Designing an antibody against a KTSC domain-containing protein

The site we are looking at poses a mixed chemical problem. Aromatic side chains, target Y18, Y45 and W46, sit among charged ones of both signs: K42, R43 and R60 are positive, E47 and E61 negative. A binder has to cover greasy surface while placing each charge opposite a suitable partner. The target is a KTSC domain-containing protein from Pseudonocardiaceae, and the binder is an antibody Fv, with a heavy and a light chain. Every structure and outcome here is a model's prediction; nothing has been tested at the bench. Residues are numbered sequentially along each chain.

Target sequence: MLVRRQAVSSTSIASVGYDAGSSTLEVEFRNGHVYQYLEVAKRVYWELMSSESVGAYLNREIRDQHEFRRVR

Starting design, heavy and light chains: VH: EVKLVESGGGLVKPGGSLKLSCAASGFTLSDSFMSWVRQTADKRLEWVASIDNFGVIDYSGSVKGRFTISRDIARNILYLQMSSLRSEDTAMYYCARAKTLKVKLAYWGQGTLVTVSA VL: DVVVTQTPLSLPVSLGDQASISCRSSQSLVTRSGNTFLEWYLQKPGQSPKLLIYKVSNRYSGVPDRFSGSGSGTDFTLKISRVEAEDLGVYYCFQTTVDPDTFGGGTKLEIK

Predicted structure:
């Protein structure tokens, strides 16, 4: 677990957090699973958080572009 | 109206420490993306550090490990704790507030001067 | 780090002239989503910098329409169609597309 996550309005994602020092994005899904995506640039995190659909952005721009690990 | 007032600058010897303050009014720091930016005597500008409304912090490589950005939400003050100061840290230090994440440096204070000299 | 190079370093003008300032980055400033975060600032003597243009070409609130920004990829331009005395000072471009955020070196707009 990295940093505090912020709740988001999404059908699939419950919360998102980001650590700039490690360039790691942490995503809690509504099914209770928590994933960390590695080498995520700060600008990508900001685009995710400012997107009209956090879930769609994650699937399109992040999930297949970054190594990840499940942490819960 | 948004207002930012920096203070705490002064003369310090190399290796020394100094804590800068940025008193904010017209908005709440807890809702804001805040930055420190410095300007050297040759007028070059350099981003130094930022903190967003969720507490996500980032530092330039030139200050990482030596400077700490922080904030006192109750007093609405942004800080920059500077340690292990070097002559190249001599600059006018500004705090700045984003209007949006797409416009990071929309509001600037007047700056506070830090001089690092033997 | 992305290096942002401004030219010219000094731009002497007469009032009423058109002025053009160039900003070139060492790598593309286009995000995965197709956005470009390139800004222009003016610092008048004795003042802090003030925002003029954001996202390449959008004038910030209260900025006169004689200021315009353009460009894409790595090459960007700020134009001033008719220079006024209040426009004198140092202009900076600033990119926030690629970490870390970096400024250009500045262009001083001054009277001949």
């Amino acid at each position: 677990m990295l940093v505090r996550r912020q709740a988001v309005s999404s059908t699939s994602i419950a919360s998102v957090g980001y650590d700039a020092g490690s360039s790691t994005l942490e995503v809690e899904f509504r099914n209770g699973h928590v994933y960390q995506y590695l080498e995520v640039a700060k600008r990508v995190y900001w685009e995710l958080m400012s997107s009209e659909s956090v879930g769609a952005y994650l699937n399109r721009e992040i999930r297949d572009q970054h190594e990840f690990r499940r942490v819960r | 109206e948004v207002k930012l007032v920096e203070s705490g600058g002064g003369l310090v010897k190399p290796g020394g420490s100094l804590k800068l303050s940025c008193a904010a009014s017209g908005f709440t720091l807890s809702d804001s993306f805040m930055s420190w930016v410095r300007q050297t005597a040759d007028k070059r500008l350099e981003w130094v550090a930022s903190i967003d409304n969720f507490g996500v912090i980032d530092y330039s490589g030139s200050v990482k490990g030596r400077f700490t950005i922080s904030r006192d939400i109750a007093r609405n003050i942004l800080y920059l704790q500077m340690s292990s100061l070097r002559s190249e840290d001599t600059a006018m230090y500004y705090c700045a507030r984003a209007k949006t994440l797409k416009v990071k440096l929309a509001y600037w204070g007047q700056g506070t001067l830090v001089t690092v000299s033997a | 780090d992305v290096v942002v190079t401004q030219t010219p370093l000094s731009l002497p003008v007469s009032l009423g002239d058109q002025a053009s300032i160039s900003c070139r980055s060492s790598q593309s400033l286009v995000t995965r989503s197709g956005n470009t975060f390139l800004e222009w600032y003016l610092q008048k003597p004795g003042q802090s910098p003030k925002l003029l243009i954001y996202k390449v070409s959008n004038r910030y609130s209260g900025v006169p329409d004689r200021f315009s920004g353009s460009g894409s990829g790595t090459d960007f331009t700020l134009k001033i169609s008719r220079v006024e005395a209040e426009d004198l000072g140092v202009y900076y471009c600033f990119q926030t597309t690629v970490d870390p955020d970096t400024f250009g070196g500045g262009t001083k707009l001054e009277i001949k």

In the starting design, heavy F33 and L101 lie against target W46, heavy D58 pairs with K42, and the light chain works mostly around R43, E47 and E61. Each design below is compared with the incumbent, the best so far.

1. The first design combines heavy F33I, heavy L101Y and light T97P. In the incumbent, both heavy residues pack against target W46, while light T97 only grazes R43. Our model estimates that this trio diminishes binding. It finds no placement of the variant reliable enough to read new contacts. One possible reason is that isoleucine gives up the aromatic face that F33 offers to W46.

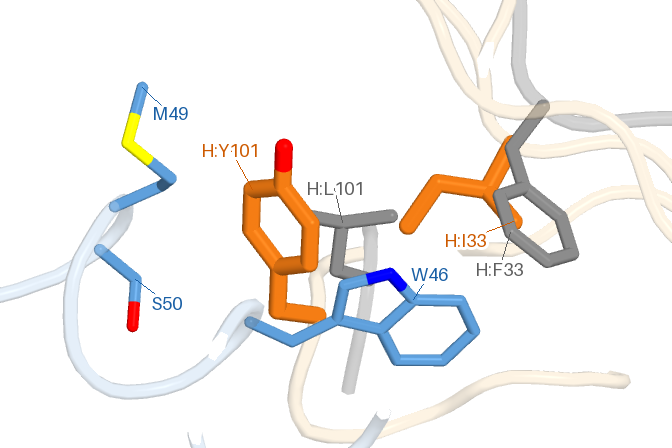
Heavy F33I and L101Y near target W46, M49 and S50, with the old side chains in gray, the new ones in orange and the target's residues in blue. Throughout, dashed lines are the polar contacts of just the one model drawn; the text goes by what most predictions agree on, which may be fewer bonds.

2. Next come heavy F33H, light T96R and light T97F. F33 still covers target W46, T96 hydrogen-bonds to R43 through both backbone and side chain, and T97 sits at the edge of R43. The predicted interaction made by this variant loses strength against the incumbent. Again the pose is too uncertain to list contacts. T96R may contribute, since it would bring a positive charge towards the positive R43.

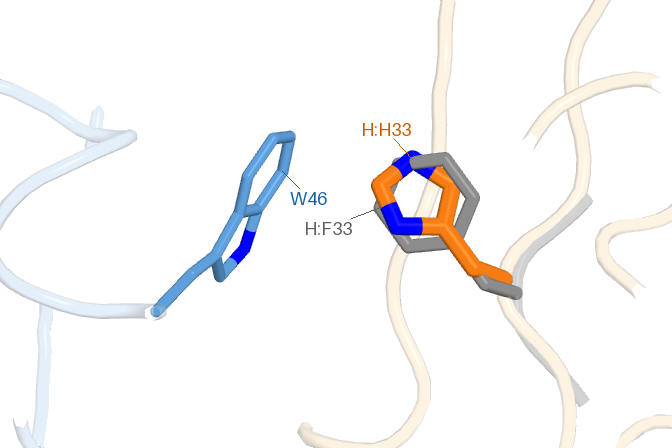
Heavy F33H beside target W46, with the variant laid onto the earlier design's pose.

3. This design pairs heavy V103L with light T31R. V103 has no lasting contact with the target; T31 packs on target R43 and hydrogen-bonds to E47. The variant, set against the incumbent, is predicted to be a far stronger binder, and both substitutions are carried forward. The binder shifts on the target. L103 now packs on R43, W46 and E47, while R31 forms a salt bridge with E61, hydrogen-bonds to H66 and rests on V44. Opposite charges meeting at E61 probably help, but the two changes can't be separated.

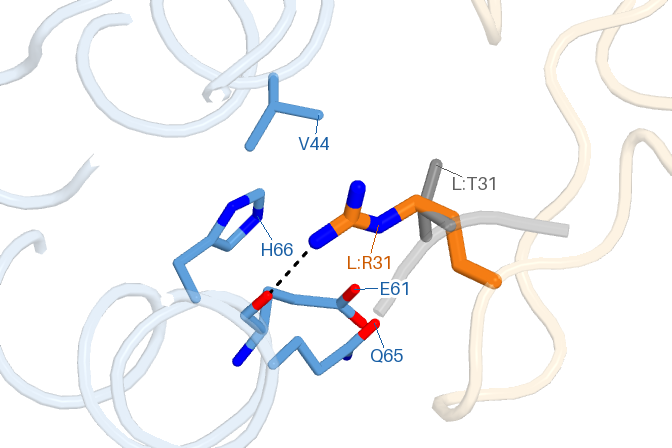
Light T31R near target V44, E61, Q65 and H66, with the old binder laid onto the new pose.

4. Now heavy K99L and light F37Y. K99 makes no steady contact; F37 packs on target R43 and E47. Our model estimates that the pair greatly diminishes binding. Yet Y37 keeps its packing and adds a hydrogen bond to E47, and L99 still touches nothing steadily. The pose shifts, and heavy W47 loses K42 while light R32 gains a salt bridge with E61. These contacts don't explain so large a predicted drop.

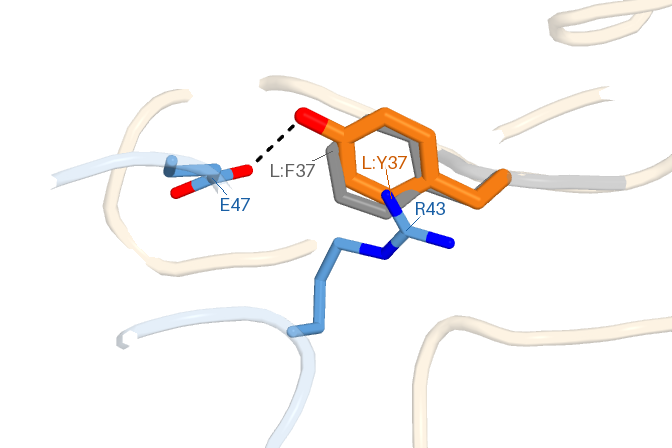
Light F37Y near target R43 and E47, with the old binder laid onto the new pose.

5. Here the substitutions are heavy F33W and light S33P. F33 packs on target W46, and S33 now hydrogen-bonds to E61. The predicted interaction made by this variant loses a great deal of strength against the incumbent, and its pose can't be trusted in detail. Tryptophan is still aromatic, so its extra bulk may be the trouble at position 33 of the heavy chain, though S33P changes at the same time.

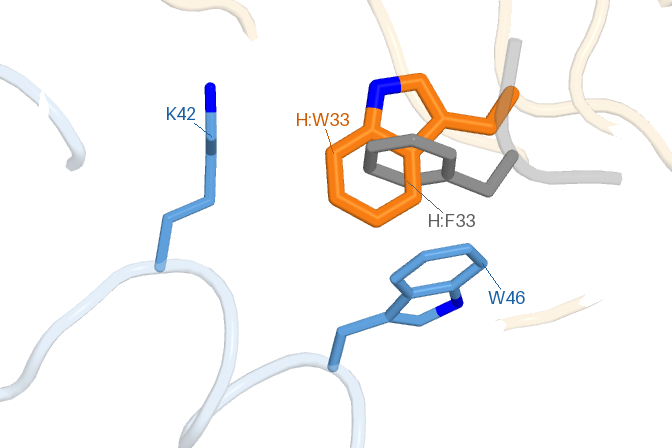
Heavy F33W near target K42 and W46.

6. Three positions change: heavy F33V, light R32T and light D99E. F33 packs on W46, R32 bonds to the backbone of target D64 and reaches Q65, and D99 forms a salt bridge with K42. The variant, set against the incumbent, is predicted to be a much weaker binder. No dependable contacts can be read. Threonine is shorter than arginine and uncharged, so it probably can't replace R32's reach.

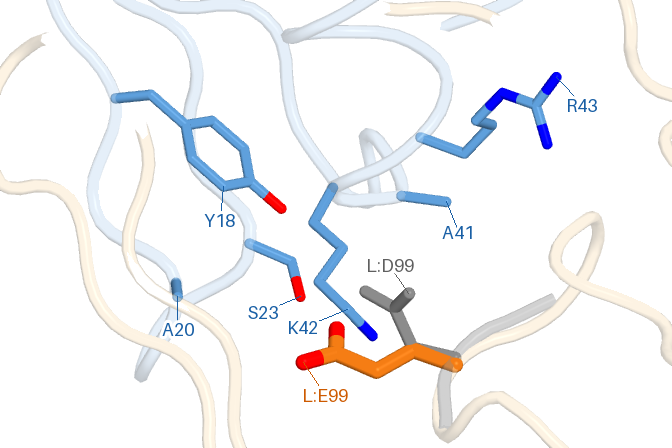
Light D99E near target Y18, A20, S23, A41, K42 and R43, with the variant laid onto the earlier design's pose.

7. Heavy L101R comes with light T96V. In the shifted pose L101 packs on target S50, and T96 packs on and hydrogen-bonds to R43. Our model estimates that these substitutions sharply diminish binding, without a clear picture of the new interface. Valine's side chain can't form the hydrogen bond that T96 makes, which is a plausible part of the loss.

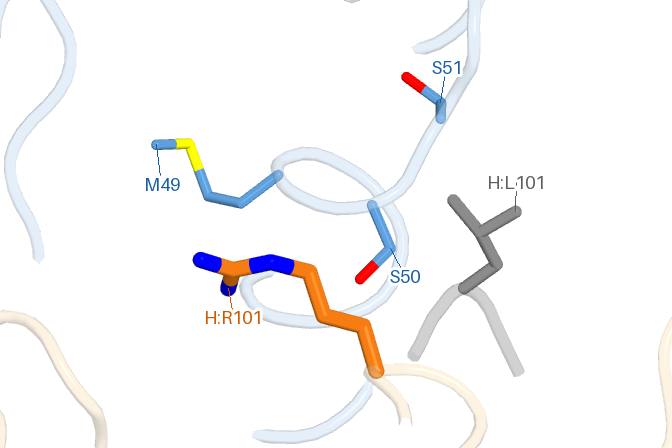
Heavy L101R near target M49, S50 and S51.

8. This design brings heavy F54N, light V98H and, once more, light F37Y. F54 packs on target Q6 and M49, F37 packs on R43 and E47, and V98 has no steady contact. The predicted interaction made by this variant gains strength over the incumbent, so all three substitutions stay. N54 keeps Q6, gives up M49 and hydrogen-bonds to Y45; Y37 again adds a bond to E47; H98 remains without steady contact. Light R32 also gains a salt bridge with E61. Polar side chains that can bond to Y45 and E47 may help, but the gain belongs to the group.

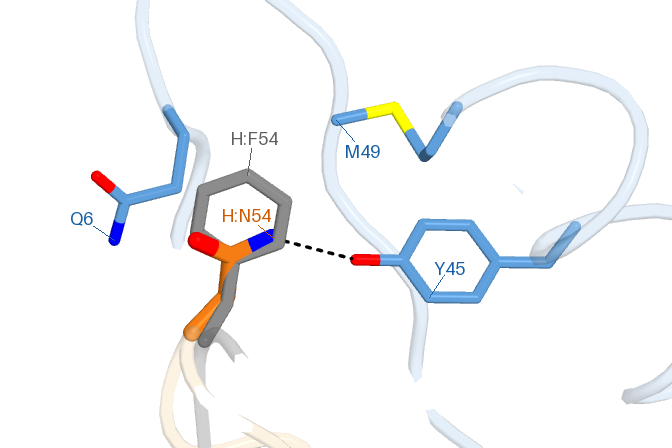
Heavy F54N near target Q6, Y45 and M49.

9. Now heavy A98I, heavy K102F and light V30L. A98 and V30 make no steady contact, and K102 just brushes target S50. The variant, set against the incumbent, is predicted to be an equivalent binder, and the incumbent stays. None of the new side chains holds the target steadily, which may be why so little changes. Heavy L101 does pick up packing on S50.

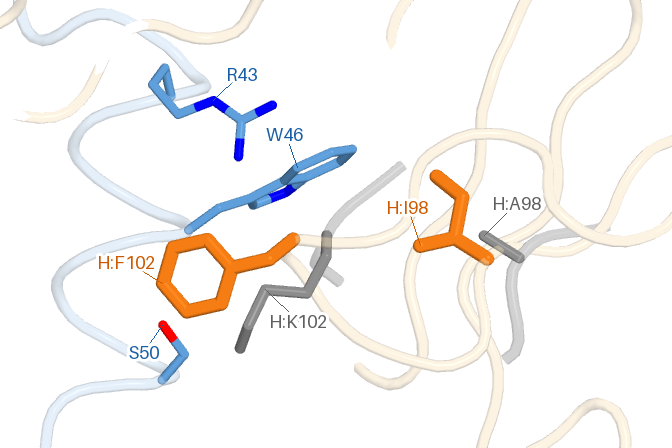
Heavy A98I and K102F near target R43, W46 and S50.

10. The next trio is heavy D52N, heavy I57V and light D99Y. D52 hydrogen-bonds to target W46, I57 skims A20, and D99 packs on K42 and bonds to its backbone. Our model estimates that this combination greatly diminishes binding, and the variant's contacts can't be assigned. D99Y removes a negative charge beside the positive K42, a likely cost, although D99E keeps that charge and also sits in a losing group.

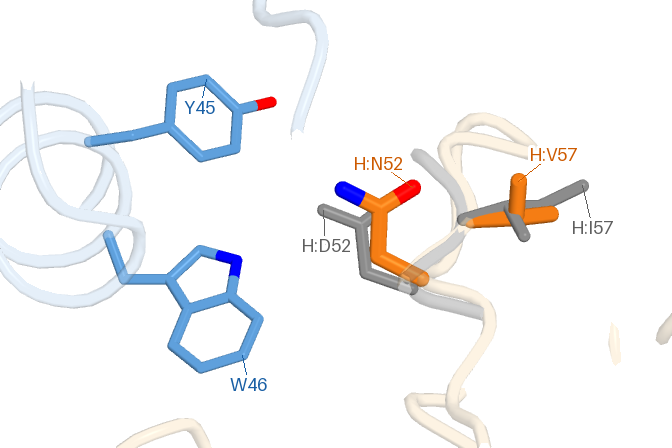
Heavy D52N and I57V near target Y45 and W46, with the variant laid onto the earlier design's pose.

11. Heavy D52E, heavy D58Q and light S33E follow. D52 bonds to W46, D58 packs on target A20 and K42 and forms a salt bridge with K42, and S33 hydrogen-bonds to E47. The predicted interaction made by this variant loses much of its strength against the incumbent. No well-defined pose emerges. Glutamine is neutral, so the salt bridge from D58 to K42 is presumably lost.

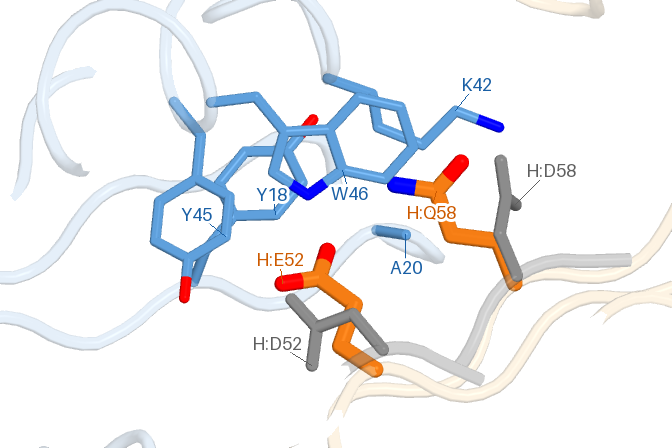
Heavy D52E and D58Q near target Y18, A20, K42, Y45 and W46, with the variant laid onto the earlier design's pose.

12. Two light-chain residues change, S33R and T96D. S33 bonds to target E47, and T96 bonds to R43 through backbone and side chain. The variant, set against the incumbent, is predicted to be a far weaker binder. This time the contacts are readable: D96 trades its hydrogen bonds for a salt bridge with R43, while R33 lies against R60. Two positive charges side by side there probably cost something.

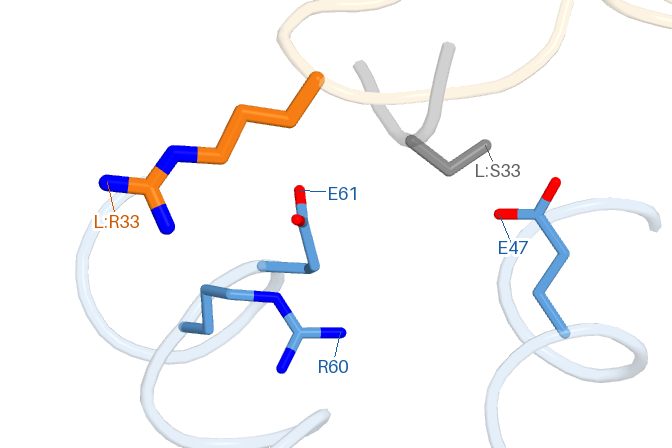
Light S33R near target E47, R60 and E61.

13. This design has heavy L103Q, light R31P and light R32G. L103 no longer holds steady contact in the incumbent, R31 packs on target R43 and V44, and R32 has its salt bridge with E61 and packs on Q65. Our model estimates that the three together badly diminish binding. P31 and Q103 have no steady contact, and G32 only skims E61. Glycine has no side chain to carry a charge, so losing the E61 salt bridge is a likely factor.

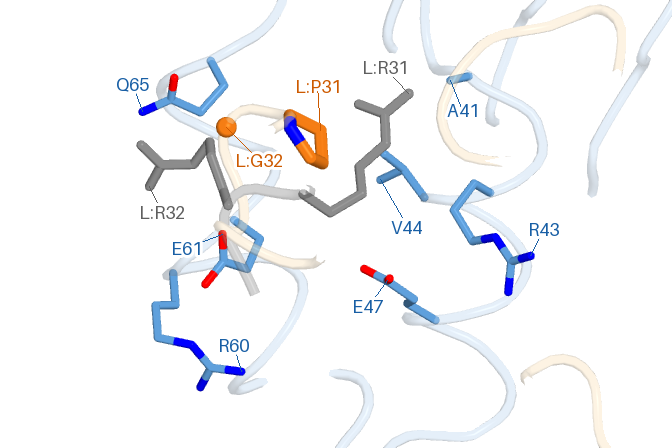
Light R31P and R32G near target A41, R43, V44, E47, R60, E61 and Q65.

14. Heavy D58T joins light Y37R. D58 holds target K42 by a salt bridge, and Y37 packs on R43 and E47 and hydrogen-bonds to E47. The predicted interaction made by this variant loses strength against the incumbent by a wide margin, with no pose firm enough to interpret. Like glutamine before it, threonine has no charge to offer K42.

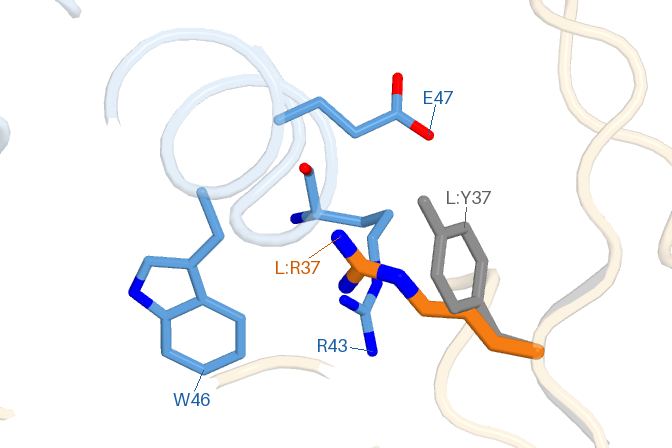
Light Y37R near target R43, W46 and E47, with the variant laid onto the earlier design's pose.

15. Three heavy-chain lysines are replaced: K99L, K102F and K104A. K99 and K104 have no steady contact, and K102 lightly brushes target S50. The variant, set against the incumbent, is predicted to be a stronger binder, and all three substitutions are kept. The backbone of F102 now hydrogen-bonds to R43, L99 and A104 stay clear of steady contact, and L101 gives up W46. Removing positive charge near K42 and R43 may ease repulsion, but we can't say which change matters.

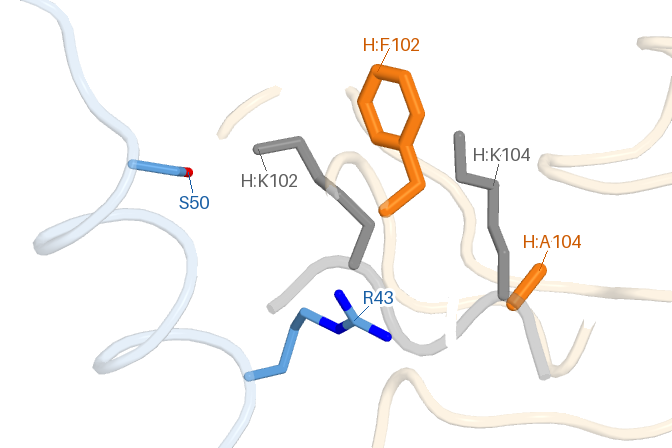
Heavy K102F and K104A near target R43 and S50.

16. Finally, light R32Y, T96E and T97Q. R32 forms a salt bridge with target E61, bonds to the backbone of R60 and packs on Q65; T96 bonds to R43 through backbone and side chain; T97 barely meets R43. Our model estimates that this trio greatly diminishes binding. E96 keeps the backbone bond and adds a salt bridge with R43, and Y32 stays on Q65 with a hydrogen bond, but the salt bridge to E61 is gone. That lost charge pairing is a likely contributor.

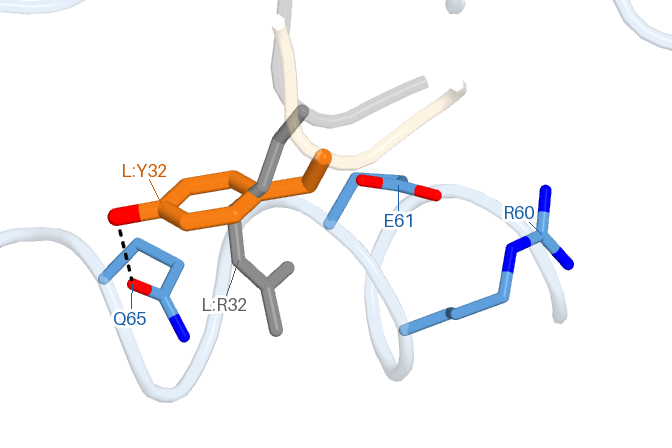
Light R32Y near target R60, E61 and Q65.

The incumbent at the end is therefore the fifteenth design, predicted to bind far more strongly than the start. It carries heavy F54N, K99L, K102F, V103L and K104A, with light T31R, F37Y and V98H.

Final design, heavy and light chains: VH: EVKLVESGGGLVKPGGSLKLSCAASGFTLSDSFMSWVRQTADKRLEWVASIDNNGVIDYSGSVKGRFTISRDIARNILYLQMSSLRSEDTAMYYCARALTLFLALAYWGQGTLVTVSA VL: DVVVTQTPLSLPVSLGDQASISCRSSQSLVRRSGNTYLEWYLQKPGQSPKLLIYKVSNRYSGVPDRFSGSGSGTDFTLKISRVEAEDLGVYYCFQTTHDPDTFGGGTKLEIK

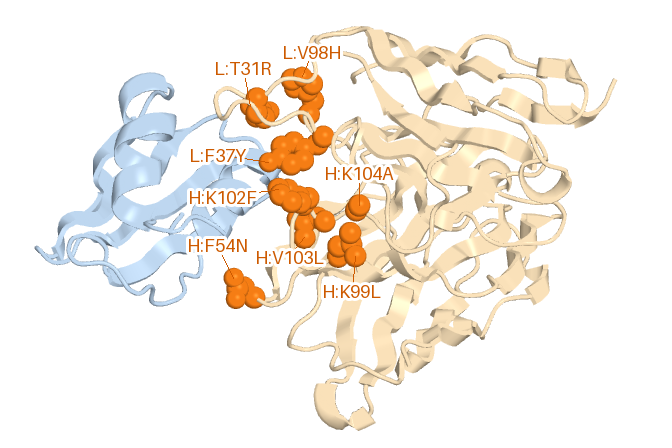
The whole final complex, with the target in pale blue, the binder in pale orange and the side chains that differ from the start as orange spheres.

So what does this target want from a binder? The predictions favor a phenylalanine at heavy 33 against target W46: isoleucine, histidine, tryptophan and valine all appear in losing designs. They favor acids near K42, at heavy D58 and light D99. Neutral replacements lose at both, and even glutamate loses at 99, so size may matter there as well as charge. Heavy D52, beside W46, also fares best unchanged.

On the light chain, the predictions favor arginine at 31 and 32, near E61, and a small polar serine at 33, near E47 and E61. At 37, tyrosine can pack on R43 and bond to E47, though it appears in one losing design as well as a winning one. Threonine at 96 suits R43 better than arginine, valine, aspartate or glutamate, so a salt bridge alone doesn't make up for its loss.

In the third heavy loop, the predictions favor leucine at 101 and 103, and fewer lysines facing K42 and R43. What they advise against is extra positive charge beside R43 or R60, and neutral residues where a salt bridge already holds. Because the substitutions always arrive in groups, each of these lessons is a lead to test singly, not a settled rule.